Client: The site on this Bacillota cadmium resistance regulatory protein mixes lysines and histidines with acidic residues and greasy patches. How can an antibody Fv pair with the positive charges without crowding the negative ones?

The target is: MDVLDKADITCDQTLVETDKVIKVSDFLDKPNIKKYFYALSKISDEKKLKIVFSLIAQESLCVCDIAYILDCSIATASHHLRKLYDENILGREKRGKMAYYFIKDDDLKELFAQLNK

The starting Fv is: VH: QVQLQESGAELMKPGASVKLSCKTSGYTFTDYTIEWLKQRPGHGLEWVGEIYPLVNATKYNEKFKGRATFTADTSSNMAYMQLSSLTTEDSAIYYCARLIGPYIDGMAYWGQGTSVTVSS VL: DIVMTQSPSSLSVSAGEKVTLSCKSSQSLSDDDDDDTFLAWYQQKPGQAPKLLIYGASTRASGVPDRFTGSGSGTDFTLTISSVQAEDLAVYYCQNHYWFPFTFGAGTKLELK

The predicted pose of the binder on its target:
Amino acid sequence: MDVLDKADITCDQTLVETDKVIKVSDFLDKPNIKKYFYALSKISDEKKLKIVFSLIAQESLCVCDIAYILDCSIATASHHLRKLYDENILGREKRGKMAYYFIKDDDLKELFAQLNK
Amino acid sequence: QVQLQESGAELMKPGASVKLSCKTSGYTFTDYTIEWLKQRPGHGLEWVGEIYPLVNATKYNEKFKGRATFTADTSSNMAYMQLSSLTTEDSAIYYCARLIGPYIDGMAYWGQGTSVTVSS
Amino acid sequence: DIVMTQSPSSLSVSAGEKVTLSCKSSQSLSDDDDDDTFLAWYQQKPGQAPKLLIYGASTRASGVPDRFTGSGSGTDFTLTISSVQAEDLAVYYCQNHYWFPFTFGAGTKLELK
Repeated sequence: MDVLDKADITCDQTLVETDKVIKVSDFLDKPNIKKYFYALSKISDEKKLKIVFSLIAQESLCVCDIAYILDCSIATASHHLRKLYDENILGREKRGKMAYYFIKDDDLKELFAQLNK
Repeated sequence: QVQLQESGAELMKPGASVKLSCKTSGYTFTDYTIEWLKQRPGHGLEWVGEIYPLVNATKYNEKFKGRATFTADTSSNMAYMQLSSLTTEDSAIYYCARLIGPYIDGMAYWGQGTSVTVSS
Repeated sequence: DIVMTQSPSSLSVSAGEKVTLSCKSSQSLSDDDDDDTFLAWYQQKPGQAPKLLIYGASTRASGVPDRFTGSGSGTDFTLTISSVQAEDLAVYYCQNHYWFPFTFGAGTKLELK
């Protein structure tokens, strides 16, 4: 018998702990866990990570603040902020001449703040 | 129709200052940044910096920081660049430009360029 | 600063030929999560201001003919002209618009044989 054939048969056999698999599958299906997966998948690039972490440090920032922090154009900062807003990661409100952005969901805010611990 | 109209050619001596203007029309001036660029023969294009007229926020290329100053007059839709302590290396064509959109980079609208000549 | 390197520096072709211009950046100009890319191409003819051809690496600006095609992501980009015409004789620049300062390549001069 070929070593590769024997290894395949061994992997097929009995190493799956069904009760653990069911518990993990149930955990992954929880609505709050799916929300976190969604948010993390939308902020995995450097500029978006910096935006989110900046908004943990300061509850709200305008597009000019973000452009300065990122060291990019107003247009590029606005592009990323609008994308995160359209994806429901950020909210925004107008204050005077400028739009201010903030993390929309308090649960997401708490999740990200835990990273400082 | 978006238009950027720059001031006329300048003949300058070393050590002087020059102020270039960019008159805009056909769009809401305060919604977009104005980009400033320098082009010397043999050296291609260099970005000098930008101004956001809504709040007068400026960003300068470090190569020009301390010598270039951007201002904007929202009542006349005019952007200005002042360049001080001129040398012969400042002899170039200077452009003002605007991006495609307020969140889309790419310089779609350009002035005709202002020639600055610095000679002793 | 992000260094933009264009090659070749000049190119001599016959009308109707396909040409490919190269632009390489010293750092990625693309977002890691969705590959949004922040690279522009400009055409400049003698005595004229630059004209935007391509933005976002691959999106043609308004009024730009189909024969101009931008492609690439990350650090490697190309501008392709599928059938060169006489009016395409110009210098072509690529430009980083991801991080400040905005930086340009040295340009590729396209000449007709």

Consultant: Every structure and binding outcome here is computed rather than measured. Binder residues carry VH or VL, unprefixed ones are the target's, and numbering runs sequentially along each chain.

Client: Is the variant with VH Y103H, VL D33S and VL F102V an improvement?

Consultant: Yes, a predicted improvement, and it becomes the running best. VL S33 trades a salt bridge to K48 for hydrogen bonds to K48 and D45, plausibly easing repulsion from D45. VH H103 keeps the tyrosine's contacts, while VL V102 lets go of S73. No mutation earns sole credit.

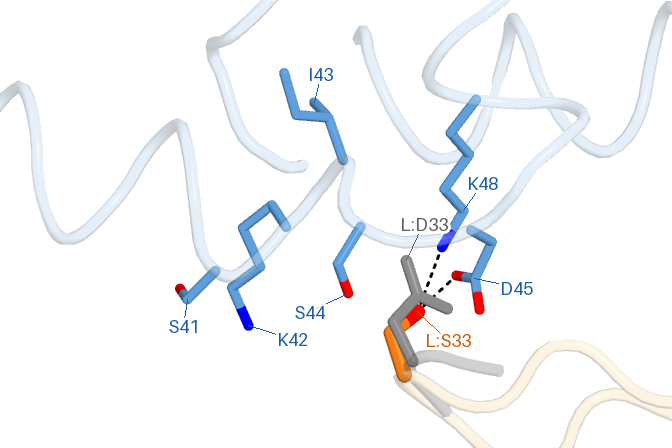
VL D33S near D45 and K48, with the old side chain gray, the new one orange and target residues blue. Only one of the repeated predictions is pictured each time, with dashes for its possible hydrogen bonds; the discussion ignores those that don't recur across predictions.

Client: Does VH H103Y with VL W99E help, or is it a liability?

Consultant: A severe predicted liability, with no reliable docked arrangement. The starting design accommodates that tyrosine, so I suspect VL W99E, which swaps a ring for an acid beside E46.

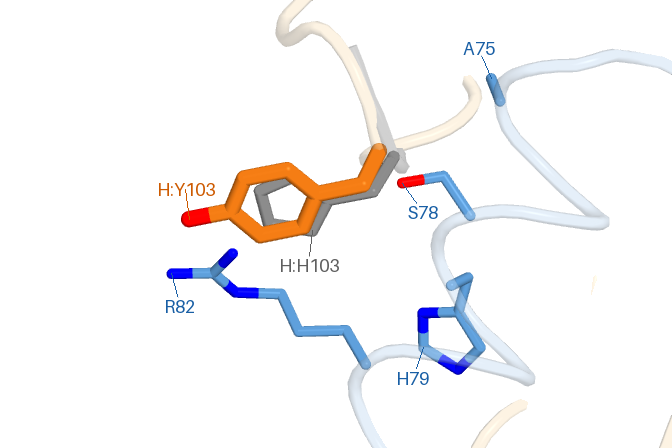
VH H103Y near S78, H79 and R82.

Client: Is the effect of VH L54I plus VL Y98M positive, negative or null?

Consultant: Strongly negative, as modelled. The new residues keep their respective contacts with K97 and K47. Hydrogen bonds from VH D105 to S73 and VL D32 to D45 disappear, but the contacts don't readily explain so large a drop.

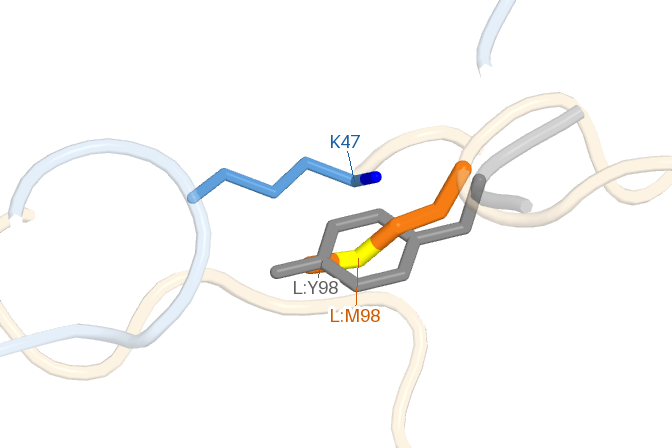
VL Y98M beside K47.

Client: Can VH E50R with VH P102I out-bind the running best?

Consultant: No, it is predicted to fall far short, with no dependable placement. VH E50 lies against S73 and hydrogen-bonds to the I74 backbone, a role that a longer, positive arginine probably cannot fill. VH P102 only grazes A75 and S78.

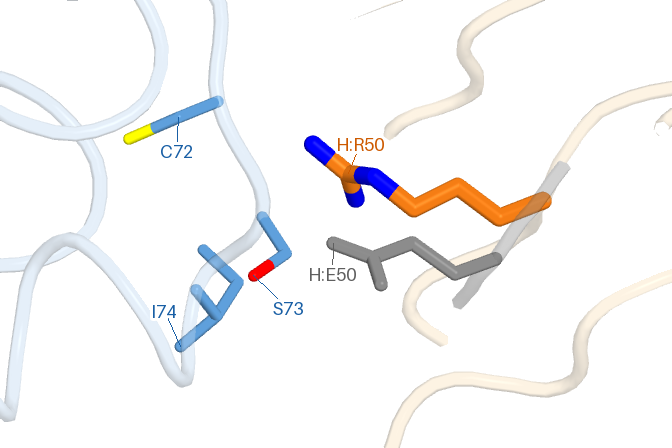
VH E50R near C72, S73 and I74.

Client: Does VH Y52H with VH H103V represent an improvement?

Consultant: No, a large computed regression. VH Y52 covers C64, I74 and M98, whereas histidine reaches only I74. VH V103 keeps S78 but gives up H79 and R82. Both smaller side chains seem to leave useful surface uncovered.

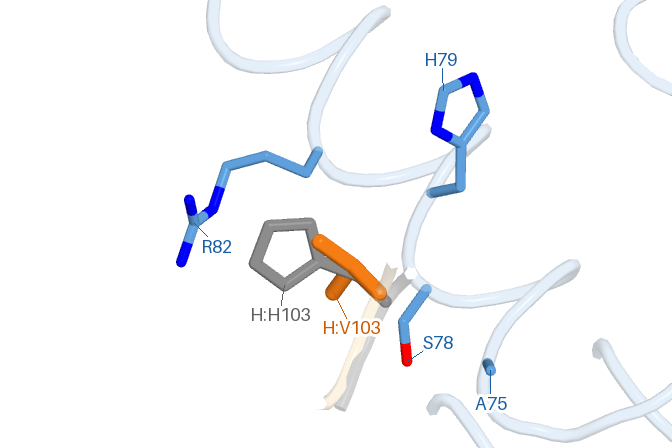
VH H103V near S78, H79 and R82.

Client: Do VH L54Y, VH I104T and VL D36F help or hurt?

Consultant: They hurt predicted binding. VH Y54 gains a hydrogen bond to the K97 backbone, and VH 104 skims A75 either way. VL F36 rests on H79 but forfeits the aspartate's hydrogen bond there and its salt bridge to K83, which may outweigh the gain.

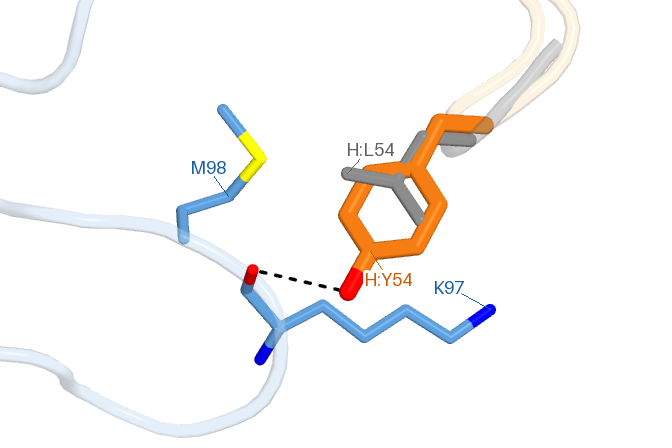
VH L54Y beside K97 and M98.

Client: What effect do VH P102I and VL Y98R have on affinity?

Consultant: A strongly negative one, in the prediction. VL R98 forms a salt bridge with D45 but loses the ring's packing against K47. Hydrogen bonds from VL S33 to D45 and VL D31 to H80 also go, so the new pairing may disrupt its neighbours. VH I102 stays marginal, though it could share the blame.

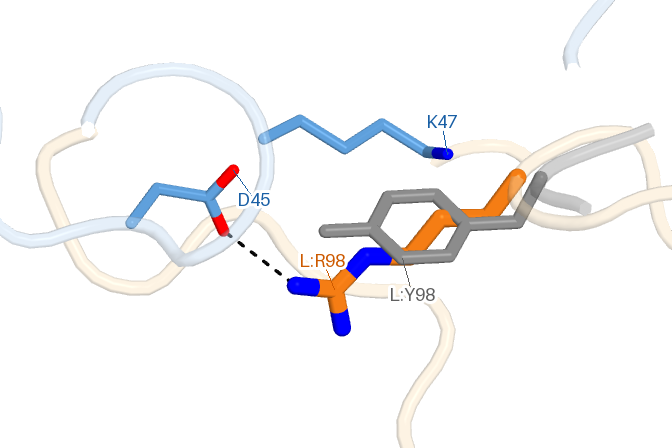
VL Y98R near D45 and K47.

Client: Can VL F38S with VL Y98K beat the running best?

Consultant: No, it falls far short computationally, and no convincing complex emerges. VL F38 lies across T76, H79 and H80, which serine is probably too small to span. The lysine also puts positive charge where a ring meets K47.

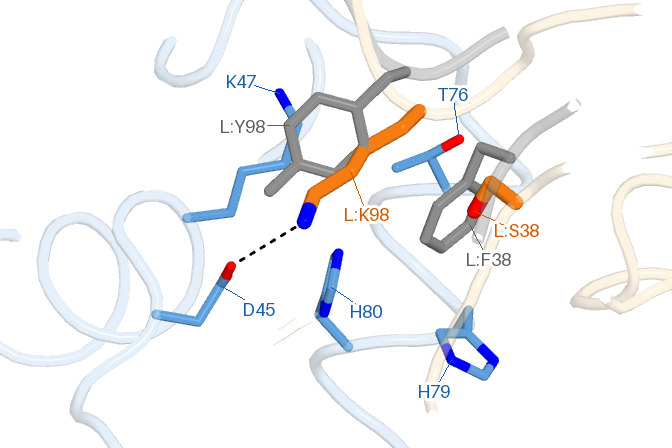
VL Y98K and VL F38S with K47, T76, H79 and H80.

Client: Is VH V55N with VL D36L an improvement?

Consultant: No, a large predicted regression, without a trustworthy structure. I infer that polar asparagine suits M98 less than valine does, and leucine cannot reproduce the aspartate's bonds to H79 and K83.

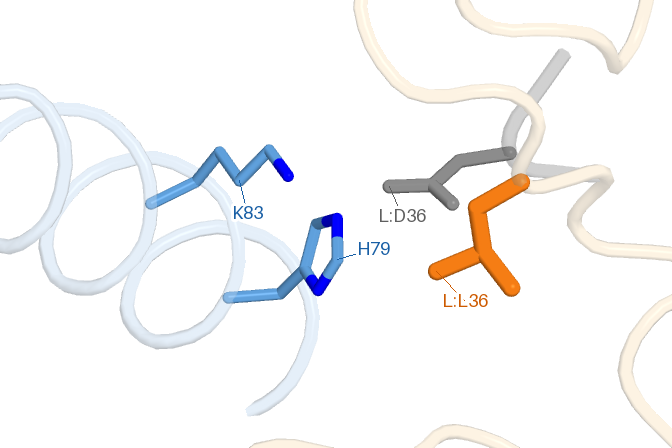
VL D36L near H79 and K83.

Client: Is VL S33Y with VL Y98R an asset or a liability?

Consultant: A major liability in the model. VL Y33 leans on S41 and S44 instead of hydrogen-bonding to D45 and K48. VL R98 again gains the D45 salt bridge and loses K47 packing, apparently a poor exchange.

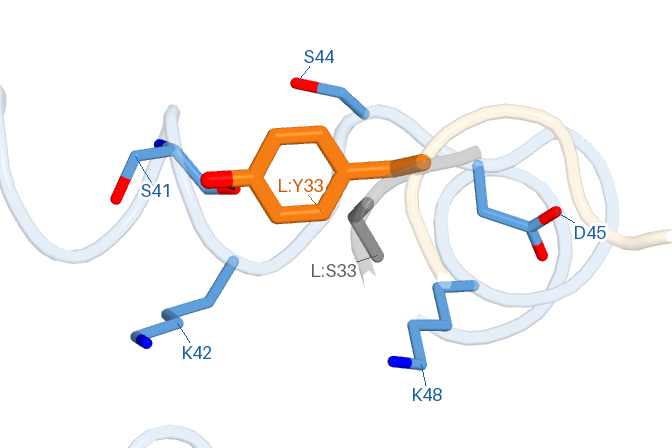
VL S33Y near S41, S44, D45 and K48.

Client: Is the effect of VL F100L plus VL V102N positive, negative or null?

Consultant: Positive for predicted affinity, so both join the running best. VL L100 still nestles against D71, C72 and S73, though without the backbone hydrogen bond to D71, and VL N102 brushes S73. VL W99 also loosens from E46 and K47. Asparagine may suit the polar edge, but these contacts don't explain the gain.

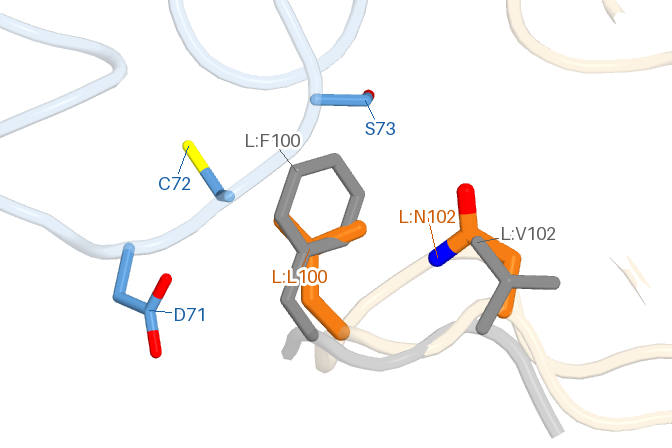
VL F100L and VL V102N near D71, C72 and S73.

Client: Can VH D105E out-bind the running best?

Consultant: Yes, it is expected to, and it is carried forward. The aspartate hydrogen-bonds to T76. Glutamate keeps that bond, adds one to H79 and fits against A75, T76 and H79. This lone mutation preserves the charge, so the extra reach is the likely benefit.

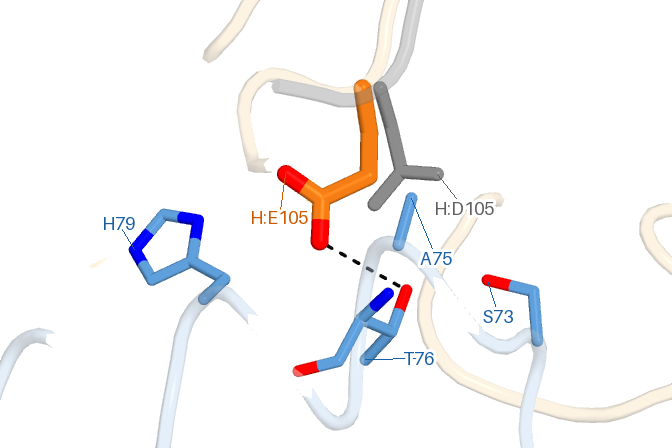
VH D105E near A75, T76 and H79.

Client: Does VH T33G with VH P102E mark an improvement?

Consultant: No, a predicted regression. Glycine has no side chain to replace the threonine's contact with I74, and VH E102, like the proline, hardly reaches A75 and S78, so it seems to offer nothing in return.

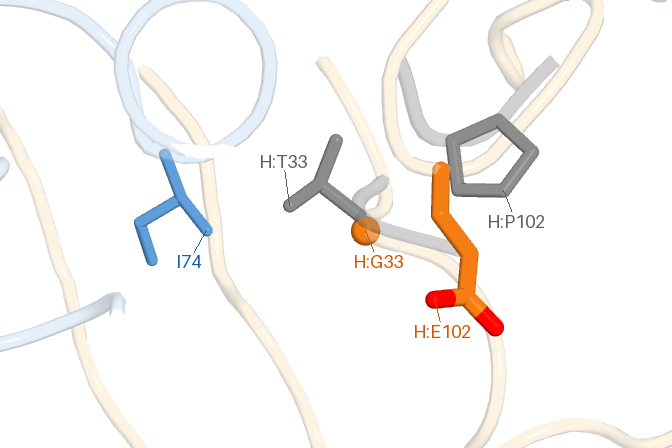
VH P102E and VH T33G, shown with I74.

Client: Does VL W99Y improve binding, or is it a liability?

Consultant: Neither; it is predicted to be about neutral, and tryptophan stays. In this background either ring only skirts E46 and K47, which may be why the swap matters little.

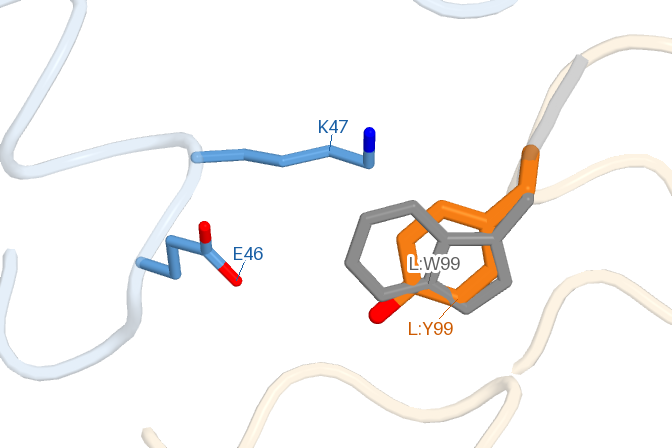
VL W99Y beside E46 and K47.

Client: Which design is best overall?

Consultant: The one with VH Y103H, VH D105E, VL D33S, VL F100L and VL F102N, the last by way of valine. Its predicted binding is far better than the start's, with moderate confidence in the interface.

Its sequence is: VH: QVQLQESGAELMKPGASVKLSCKTSGYTFTDYTIEWLKQRPGHGLEWVGEIYPLVNATKYNEKFKGRATFTADTSSNMAYMQLSSLTTEDSAIYYCARLIGPHIEGMAYWGQGTSVTVSS VL: DIVMTQSPSSLSVSAGEKVTLSCKSSQSLSDDSDDDTFLAWYQQKPGQAPKLLIYGASTRASGVPDRFTGSGSGTDFTLTISSVQAEDLAVYYCQNHYWLPNTFGAGTKLELK

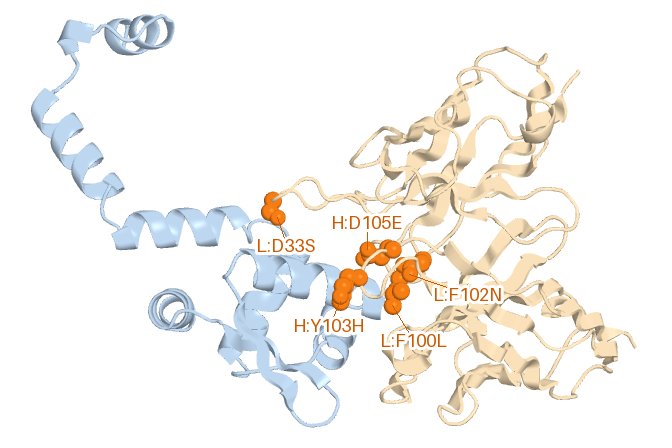
The final complex, with the target pale blue, the binder pale orange and side chains that differ from the start as orange spheres.

Client: So what does this target want from a binder?

Consultant: The predictions favor carefully placed acids: glutamate at VH 105 reaching T76 and H79, aspartates at VL 34 and VL 36 facing K83, and VH E50 at the I74 backbone. Between D45 and K48, they favor a small, neutral hydrogen-bonder like VL S33.

They also favor rings at VH 52 over C64, I74 and M98, at VH 103 along H79 and R82, at VL 38 against H79 and H80, and at VL 98 against K47. VH T33, VH V55 and VL L100 supply further packing.

Avoid shrinking those rings, putting positive charge at VH 50 or VL 98, or making VL 36 hydrophobic. Most of this is inferred from combined mutations, and only the longer acid at VH 105 shows a predicted gain on its own.